# Side-chain preferences of a minibinder against a Streptomyces MarR regulator

The starting design is a helical minibinder of 68 residues, modelled with its first and third helices against a MarR family transcriptional regulator from Streptomyces.

Target sequence: MTSVAEEWVPRRNVLWGSFNGLAYVPRLPPTAYTLLLHMMTEQEPGGLVVATHDELAAGLAMERGMISRAMPHLVAARLVTVVRRGRFQLHPMIAAFNDPREQQRAVKALPRDMRLDAGDFEDEYERRFQLHLDEKARKAEAKAKGNVTPINKTPRLKRVR

Starting design: SDEDFWVLMHFLGDIVGGQPIPDTITPENLAQAIRVRDEEGFADPGLRDLVEFTIKRMEEKLAELAAQ

Folding the sequences together gives this model.
């Protein structure tokens, strides 16, 4: 028991502030939890994760597709924000900082409704994930309509108001 | 189960954040964490070590509370 504790250290010399933001993680698929934990061990101070989906997959010994399917859950839960390709931001309440006051300032700078503890985080996650699914379906339907739009779809008649 | 994993995430947050395991921990919380470790396997050695360390700290805290 003691030897395990003595051998394990955080991969980075960073500090969390006074927040246990993981208390506000909704129920997620197991792959999403694993991805989140991996990103938390790989973060730079302040919660920045510089990695592609391929790099995250390699670090976890998973298929890239598993990362791509898990990431939307973390985004819907507001645990991760996509800054740009290959660049992710962990929410300040779960990010590691060199100084606890930096975390407190980052959390204070958030709009109240962007905090993980705002409202019913389980219901908000489910709503945002459903919106994500709805948007995917809308895009897929729009693409299908464009691909199969009849030549006569430019009608000879115009509707009068 | 997803609930068991959710409970484990809470205590992992205490460990990674350098916070003490709270006095409100229960033996069922420890059972939940152990089930996740066993069910998920955590093939990544670094992640497995973090989970094992967290469970060890949970065990130590429960023993401490029982000795009070």
């Amino acid at each position: 028991m003691t030897s395990v504790a003595e051998e394990w250290v955080p991969r980075r010399n960073v500090l969390w502030g006074s927040f246990n933001g993981l208390a506000y993680v909704p129920r997620l698929p197991p792959t999403a939890y694993t991805l989140l934990l991996h990103m938390m061990t790989e973060q730079e101070p302040g919660g920045l994760v510089v990695a592609t989906h391929d790099e995250l997959a390699a670090g976890l010994a998973m298929e890239r597709g598993m990362i791509s399917r898990a990431m939307p859950h973390l985004v819907a839960a507001r645990l991760v924000t996509v800054v740009r390709r290959g660049r992710f931001q962990l929410h300040p309440m779960i990010a590691a900082f060199n100084d606890p006051r930096e975390q407190q300032r980052a959390v204070k700078a958030l709009p109240r409704d962007m905090r993980l503890d705002a409202g019913d985080f389980e219901d908000e996650y489910e709503r945002r994930f459903q919106l994500h699914l709805d948007e995917k379906a809308r895009k897929a339907e729009a693409k299908a309509k464009g691909n199969v739009t009849p030549i006569n779809k430019t009608p000879r008649l115009k509707r009068v108001r | 189960s997803d609930e068991d994993f959710w409970v484990l995430m809470h205590f992992l947050g205490d460990i990674v954040g350098g916070q003490p395991i709270p006095d409100t921990i229960t033996p069922e919380n420890l059972a939940q964490a152990i089930r996740v470790r066993d069910e998920e396997g955590f093939a990544d050695p670094g992640l497995r070590d973090l989970v094992e360390f967290t469970i060890k700290r949970m065990e130590e805290k429960l023993a401490e509370l029982a000795a009070q």

Helix 1 supplies most of the interface. Its F5, M9 and L12 cover a largely hydrophobic patch formed by target L22, P30, Y33 and L37. Around them, binder E3 forms a salt bridge with target R27, W6 hydrogen-bonds to the backbone of target V25, and H10 and D14 hydrogen-bond to target N20. On helix 3, L47 meets target L37, L50 and F53 rest against target W8, and K56 reaches target M1.

All structures and outcomes here are computed predictions, and real binding may differ. Each mutant is made from the running best, initially the starting design, and compared with it. Swaps always refer to the binder.

## Helices 2 and 3 and the edges of the site

The swap F53N replaces the helix 3 phenylalanine lying against target W8 with a small amide. Engineered into the running best, it is predicted to loosen binding. The mutant cannot be placed reliably on the target, so its contacts are unknown, but losing an aromatic partner for the tryptophan is a plausible cause.

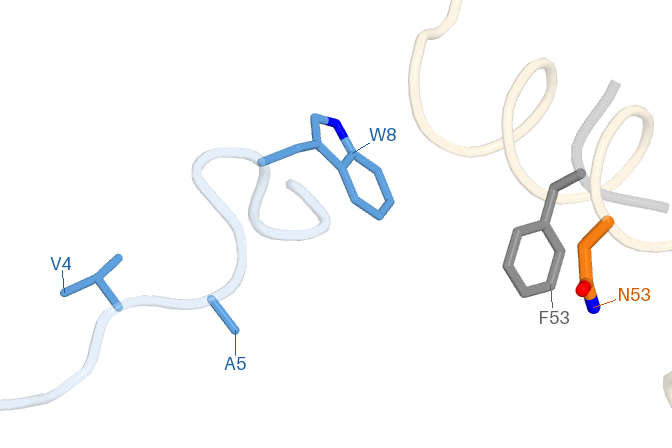
F53N near target V4, A5 and W8, with the old side chain in gray, the new one in orange and target residues in blue. Throughout, dashed lines are the polar contacts of just the one model drawn; some don't hold up in repeat predictions, and the text doesn't count them.

On helix 2, E40L puts leucine in place of a glutamate that only grazes target P30. With it installed, the design is expected to prove an inferior binder. No dependable bound arrangement emerges, and the glutamate's marginal contact does not explain the loss.

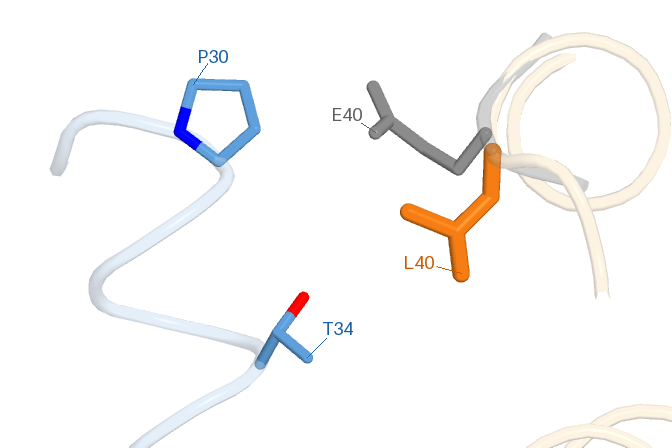
E40L, laid onto the earlier design's pose, beside target P30 and T34.

D49I exchanges a helix 3 aspartate at the fringe of target W8 for isoleucine. Per the model, binding moves sharply downward, and the docking becomes uncertain. A β-branched, nonpolar residue may suit this part of the helix poorly, although there are no reliable contacts to test that idea.

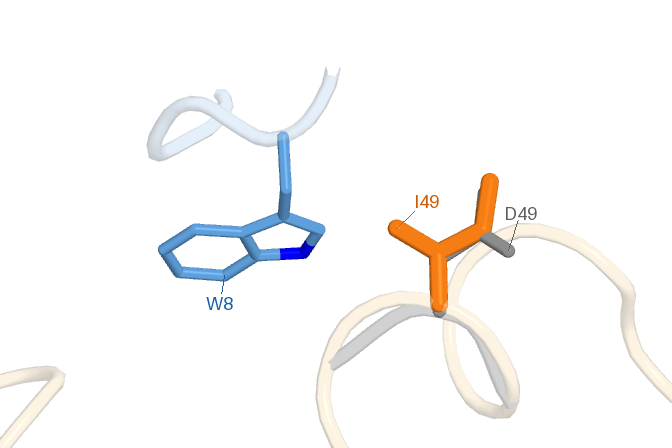
D49I, laid onto the earlier design's pose, beside target W8.

Farther along helix 3, E60M substitutes methionine for a glutamate that brushes target M1. If this swap is made, the binder is predicted to bind worse. The complex is again poorly defined, leaving the cause open, though this swap shares with E40L and D49I the trade of a peripheral acid for a hydrophobic group.

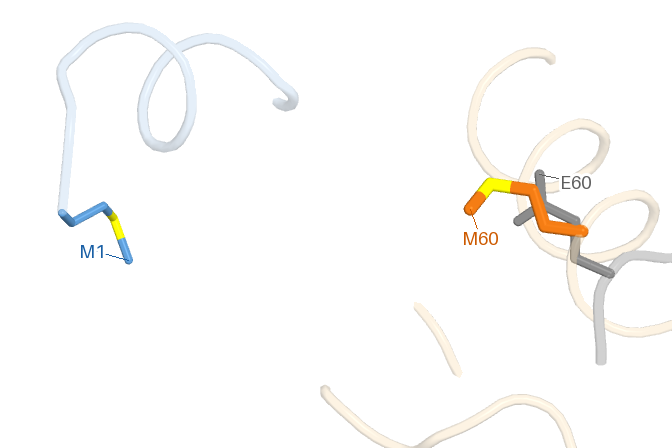
E60M next to target M1.

F53W returns to the phenylalanine against target W8 and enlarges its ring system. The modelled interaction suffers, and the mutant has no trustworthy placement. Since asparagine also loses ground here, the position seems to favor a ring of phenylalanine's size. The starting design remains the running best.

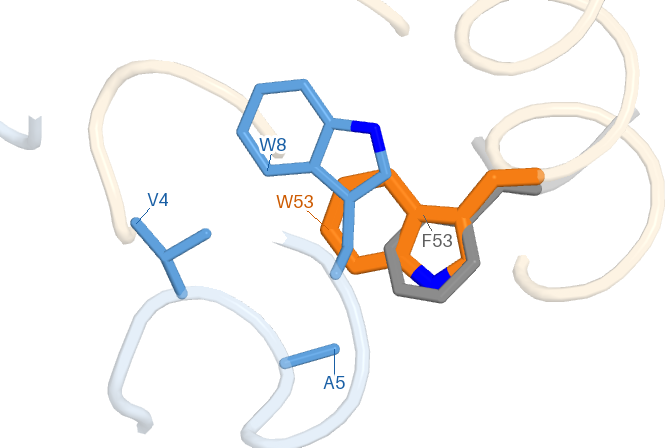
F53W with target V4, A5 and W8.

## The two ends of helix 1

D2N removes the charge from an aspartate that lightly touches target L28, P30 and Y33. Engineered into the running best, the swap tightens predicted binding and is carried forward. Asparagine makes the same faint contacts, so these do not account for the gain. A neutral residue may simply sit more easily beside this nonpolar surface.

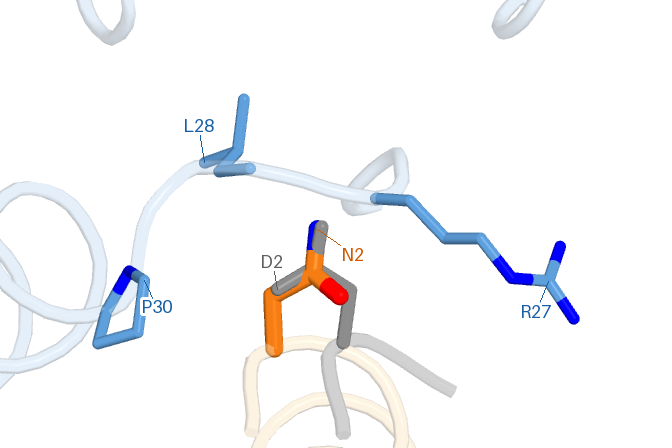
D2N near target R27, L28 and P30.

At the other end of the helix, G17A adds a methyl group to a binder glycine that skims the target loop from W16 to F19. With alanine installed, the design is expected to prove a far superior binder, and D2N/G17A becomes the running best. The alanine rests against target N20, and binder L47 gains contact with target H38. The methyl probably fills a small space while steadying the helix, since alanine favors helical structure much more than glycine does.

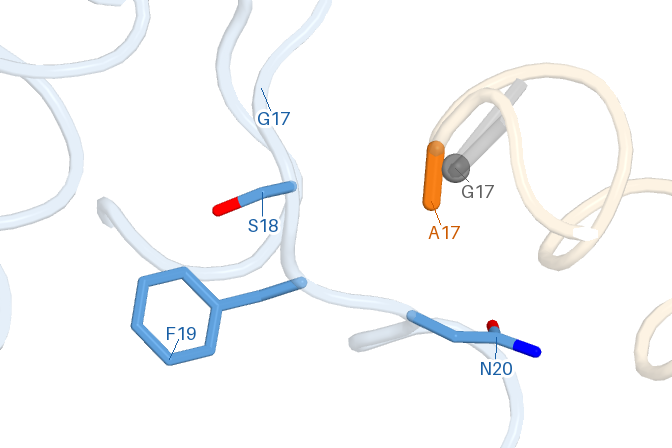
Binder swap G17A beside target G17, S18, F19 and N20.

## Helix 3 and its preceding loop

D44P alters a loop aspartate that hydrogen-bonds to target H38 but also lies near the like charge of target E42. Per the model, binding moves neither appreciably up nor down, and the aspartate stays. Proline contacts target L60 instead. That contact and relief from repulsion may roughly repay the lost hydrogen bond.

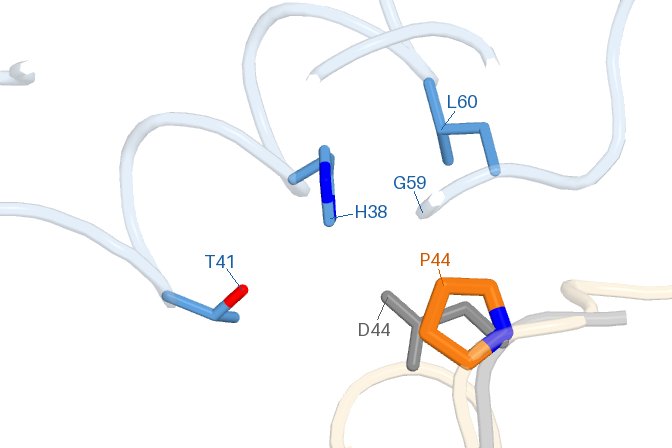
D44P among target H38, T41, G59 and L60.

L50V shortens a helix 3 leucine that sits against target W8. If it is made, the binder is expected to hold the target less well. Valine still reaches the tryptophan, but binder N2 loses its packing with target P30, as does binder W6 with target Y33. The shorter side chain may shift the whole binder enough to disturb helix 1.

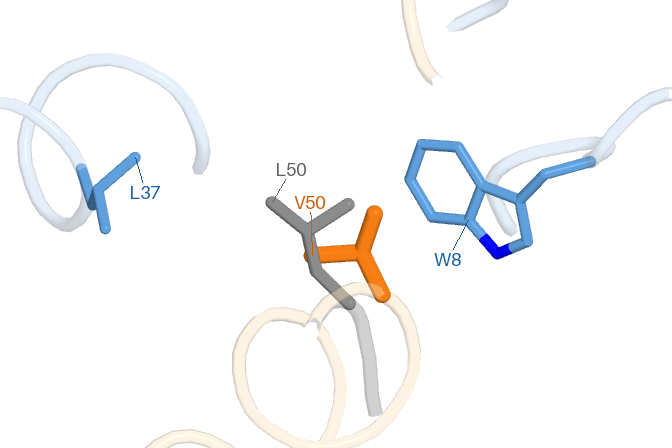
L50V with target W8 and L37.

## The target loops around N20 and W8

A17D introduces a carboxylate where the binder's alanine meets target N20. The predicted interaction suffers badly. Aspartate keeps that contact and adds a hydrogen bond to the same residue's backbone, yet binder Q19 loses its bond to the backbone of target S18, and W6 its packing with target Y33. The new bond probably cannot offset those losses and the cost of drawing a charge out of water.

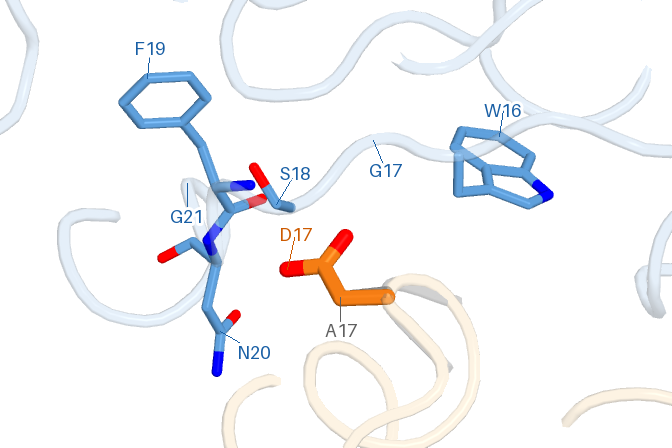
A17D against the target stretch from W16 to G21.

A17H replaces the same alanine, beside target N20, with an imidazole ring. Built into the running best, it loosens computed binding, even though histidine touches both target F19 and N20. Taken with glycine and aspartate, this suggests a site that prefers a small, nonpolar helix former to a residue offering more contact.

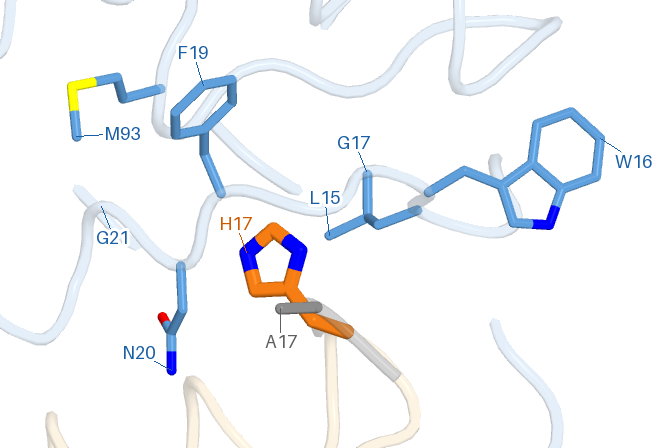
A17H near target W16, F19, N20 and M93.

L50Q places a polar amide where leucine lies against target W8. With glutamine installed, the design is predicted to be a much poorer binder. The tryptophan contact persists, while binder Q19 loses its hydrogen bond to the backbone of target S18. Glutamine presumably reaches the ring without providing leucine's hydrophobic burial.

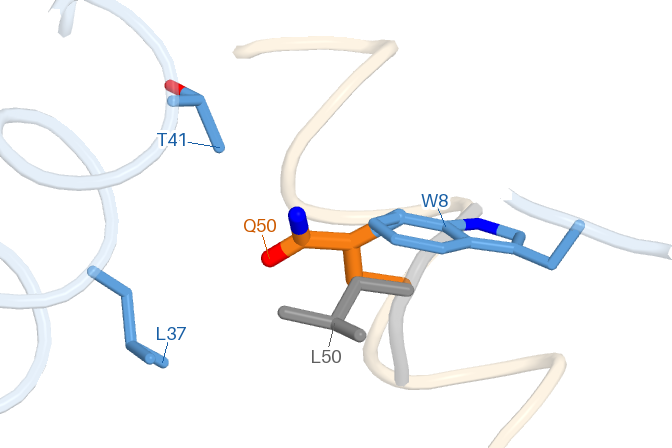
L50Q with target W8, L37 and T41.

Just beyond helix 1, G18Q gives a side chain to a loop glycine in glancing contact with target G17. Per the model, binding falls steeply, and the mutant's position on the target is unresolved. Glycine may permit a backbone turn, or a close approach, that glutamine cannot manage.

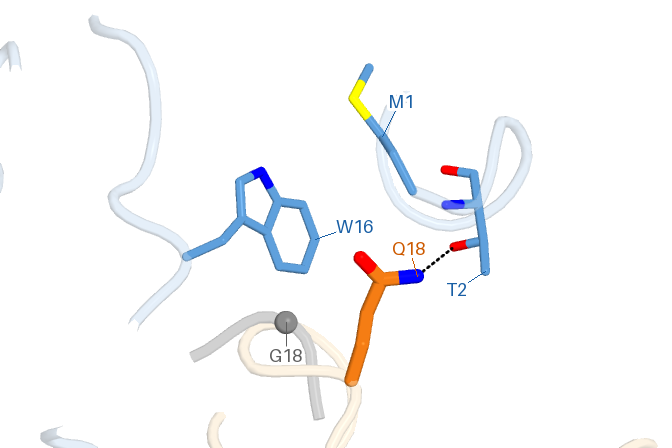
G18Q with target M1, T2 and W16.

## The target surface from V25 to Y33

N2S puts serine in place of the asparagine that, in the running best, leans on target P30. If it is made, the binder is expected to bind about equally well, so asparagine is retained. Serine trades that packing for a hydrogen bond to the backbone of target L28, consistent with either small neutral residue serving here.

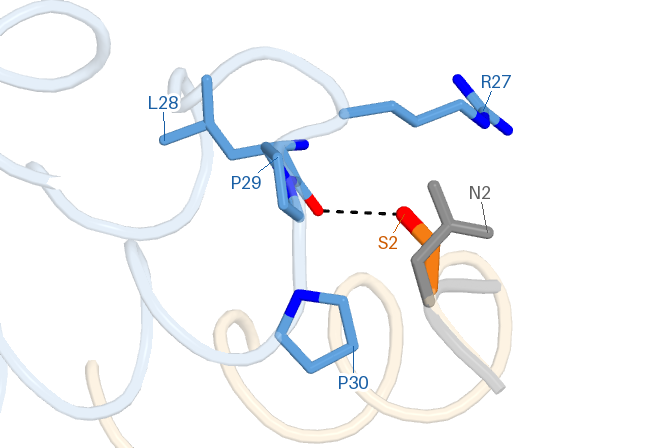
N2S beside target R27, L28, P29 and P30.

W6A removes an indole that hydrogen-bonds to the backbone of target V25 and lies against target R27 and Y33. The modelled interaction suffers greatly. Alanine scarcely reaches the latter two residues and has no side-chain donor, so the swap probably costs both a broad packing surface and a polar anchor.

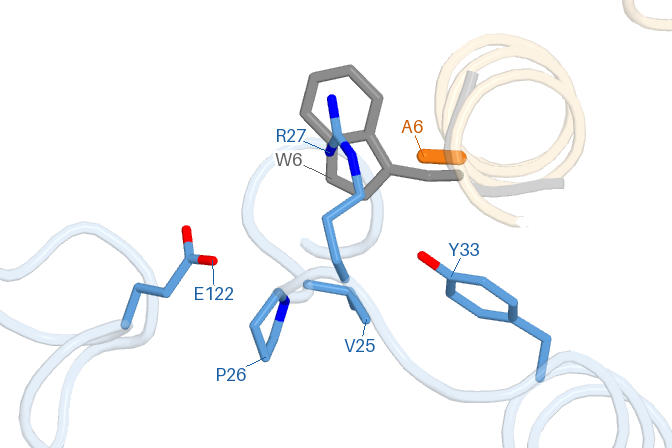
W6A among target V25, P26, R27, Y33 and E122.

## The hydrophobic surface around target L37

L50P introduces proline into helix 3 at the leucine contacting target W8. Engineered into the running best, it is predicted to weaken binding. Proline still touches the tryptophan, but binder L12 shifts from target L37 to L22, and Q19 gains a hydrogen bond to target N20. Binder N2 and W6 lose their packing with target P30 and Y33, respectively. Proline may distort the helix, and the valine and glutamine results likewise suggest that leucine's shape and hydrophobicity help seat the binder.

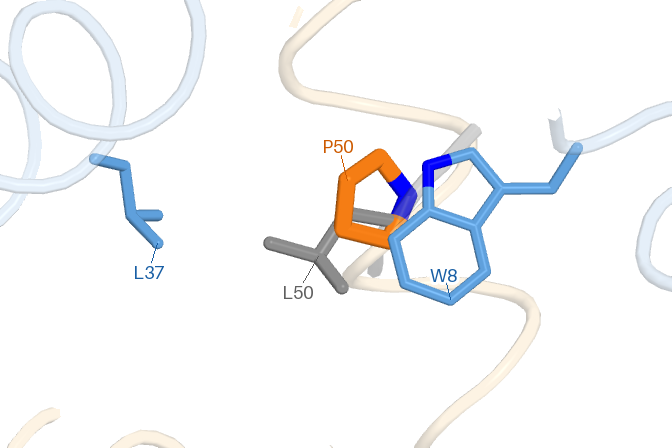
L50P with target W8 and L37.

L47V trims the helix 3 leucine that meets target L37 and H38. With valine installed, the design is expected to prove a superior binder, making D2N/G17A/L47V the running best. Valine keeps both contacts, binder D44 now also presses against target H38, and R57 gains a hydrogen bond to the backbone of target E6. The smaller residue may let helix 3 settle closer.

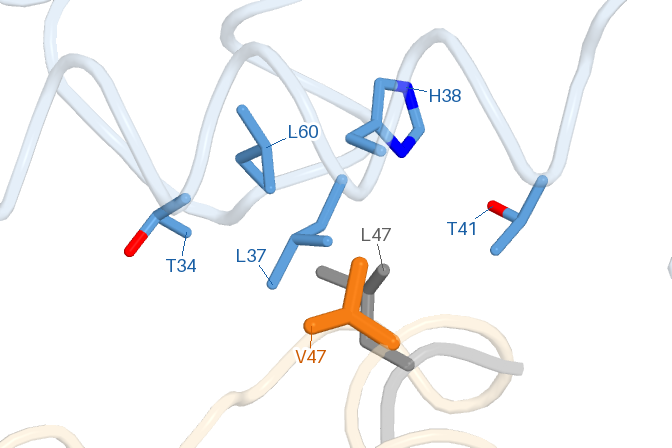
L47V among target T34, L37, H38, T41 and L60.

M9F sets a rigid ring in place of the helix 1 methionine nestled among target L22, Y33 and L37. Per the model, binding drops far below that of the running best. Phenylalanine retains those partners and adds target V25 and L36, so lost contact is not the explanation. The ring may crowd a pocket to which flexible methionine can adapt.

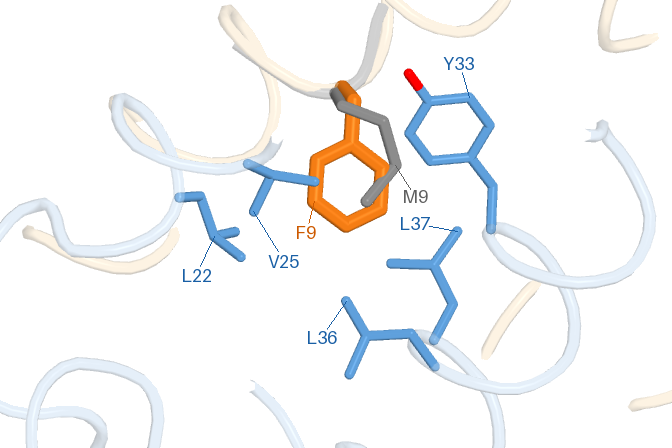
M9F among target L22, V25, Y33, L36 and L37.

F5M exchanges the helix 1 ring spanning target P30, Y33 and L37 for a flexible chain. The predicted interaction suffers heavily. Methionine holds only target Y33, and binder W6 loses its packing with that residue. New hydrogen bonds, from the backbone of binder H10 to target N20 and from D44 to target T41, apparently cannot replace the ring's broad coverage.

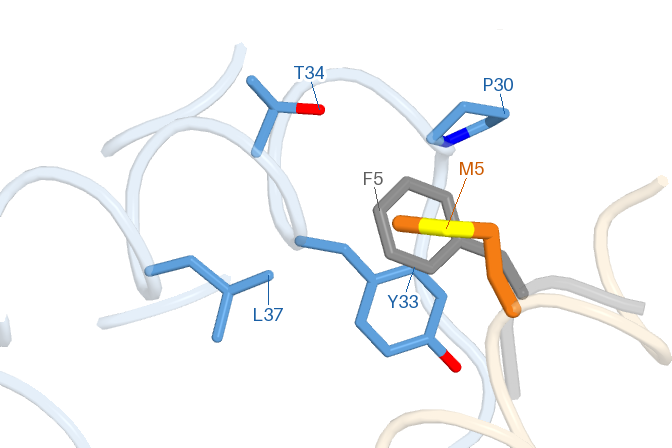
F5M with target P30, Y33, T34 and L37.

## The interface as a whole

The highest-ranked design is D2N/G17A/L47V, which is predicted to bind far better than the starting design and has a confidently modelled interface.

Final design: SNEDFWVLMHFLGDIVAGQPIPDTITPENLAQAIRVRDEEGFADPGVRDLVEFTIKRMEEKLAELAAQ

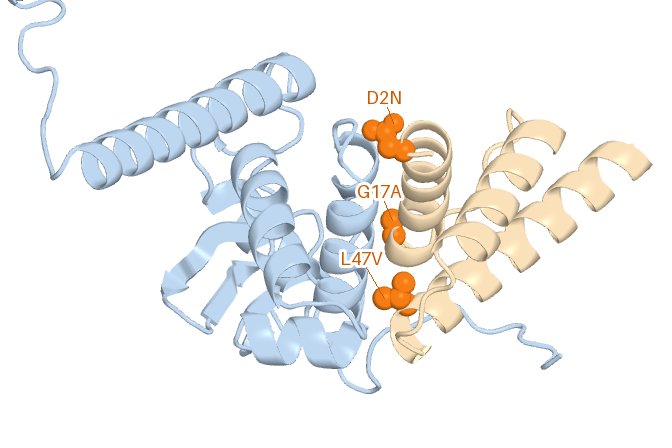
The whole final complex, with the target in pale blue, the binder in pale orange and the side chains that differ from the start as orange spheres.

The predictions favor a binder that covers the target's L22, P30, Y33 and L37 with closely matched side chains. On helix 1, that means phenylalanine at position 5, flexible methionine at 9, and tryptophan at 6, which both packs and hydrogen-bonds. On helix 3, leucine at 50 and phenylalanine at 53 are the preferred partners for target W8, while compact valine at 47 suits target L37 and H38.

Near target N20, the model favors alanine at binder position 17, followed by glycine at 18. Position 2 accepts neutral asparagine or serine, and position 44 either aspartate or proline. Binder E3, H10, D14, Q19 and R57 contribute polar links, though no swap tests their individual worth.

The predictions argue against charge or bulk at binder position 17, a shorter, polar or helix-breaking residue at 50, and hydrophobic replacements for the peripheral acids at 40, 49 and 60. Additional contacts alone are a poor guide: M9F and A17H each touch more of the target, yet both are expected to bind less well.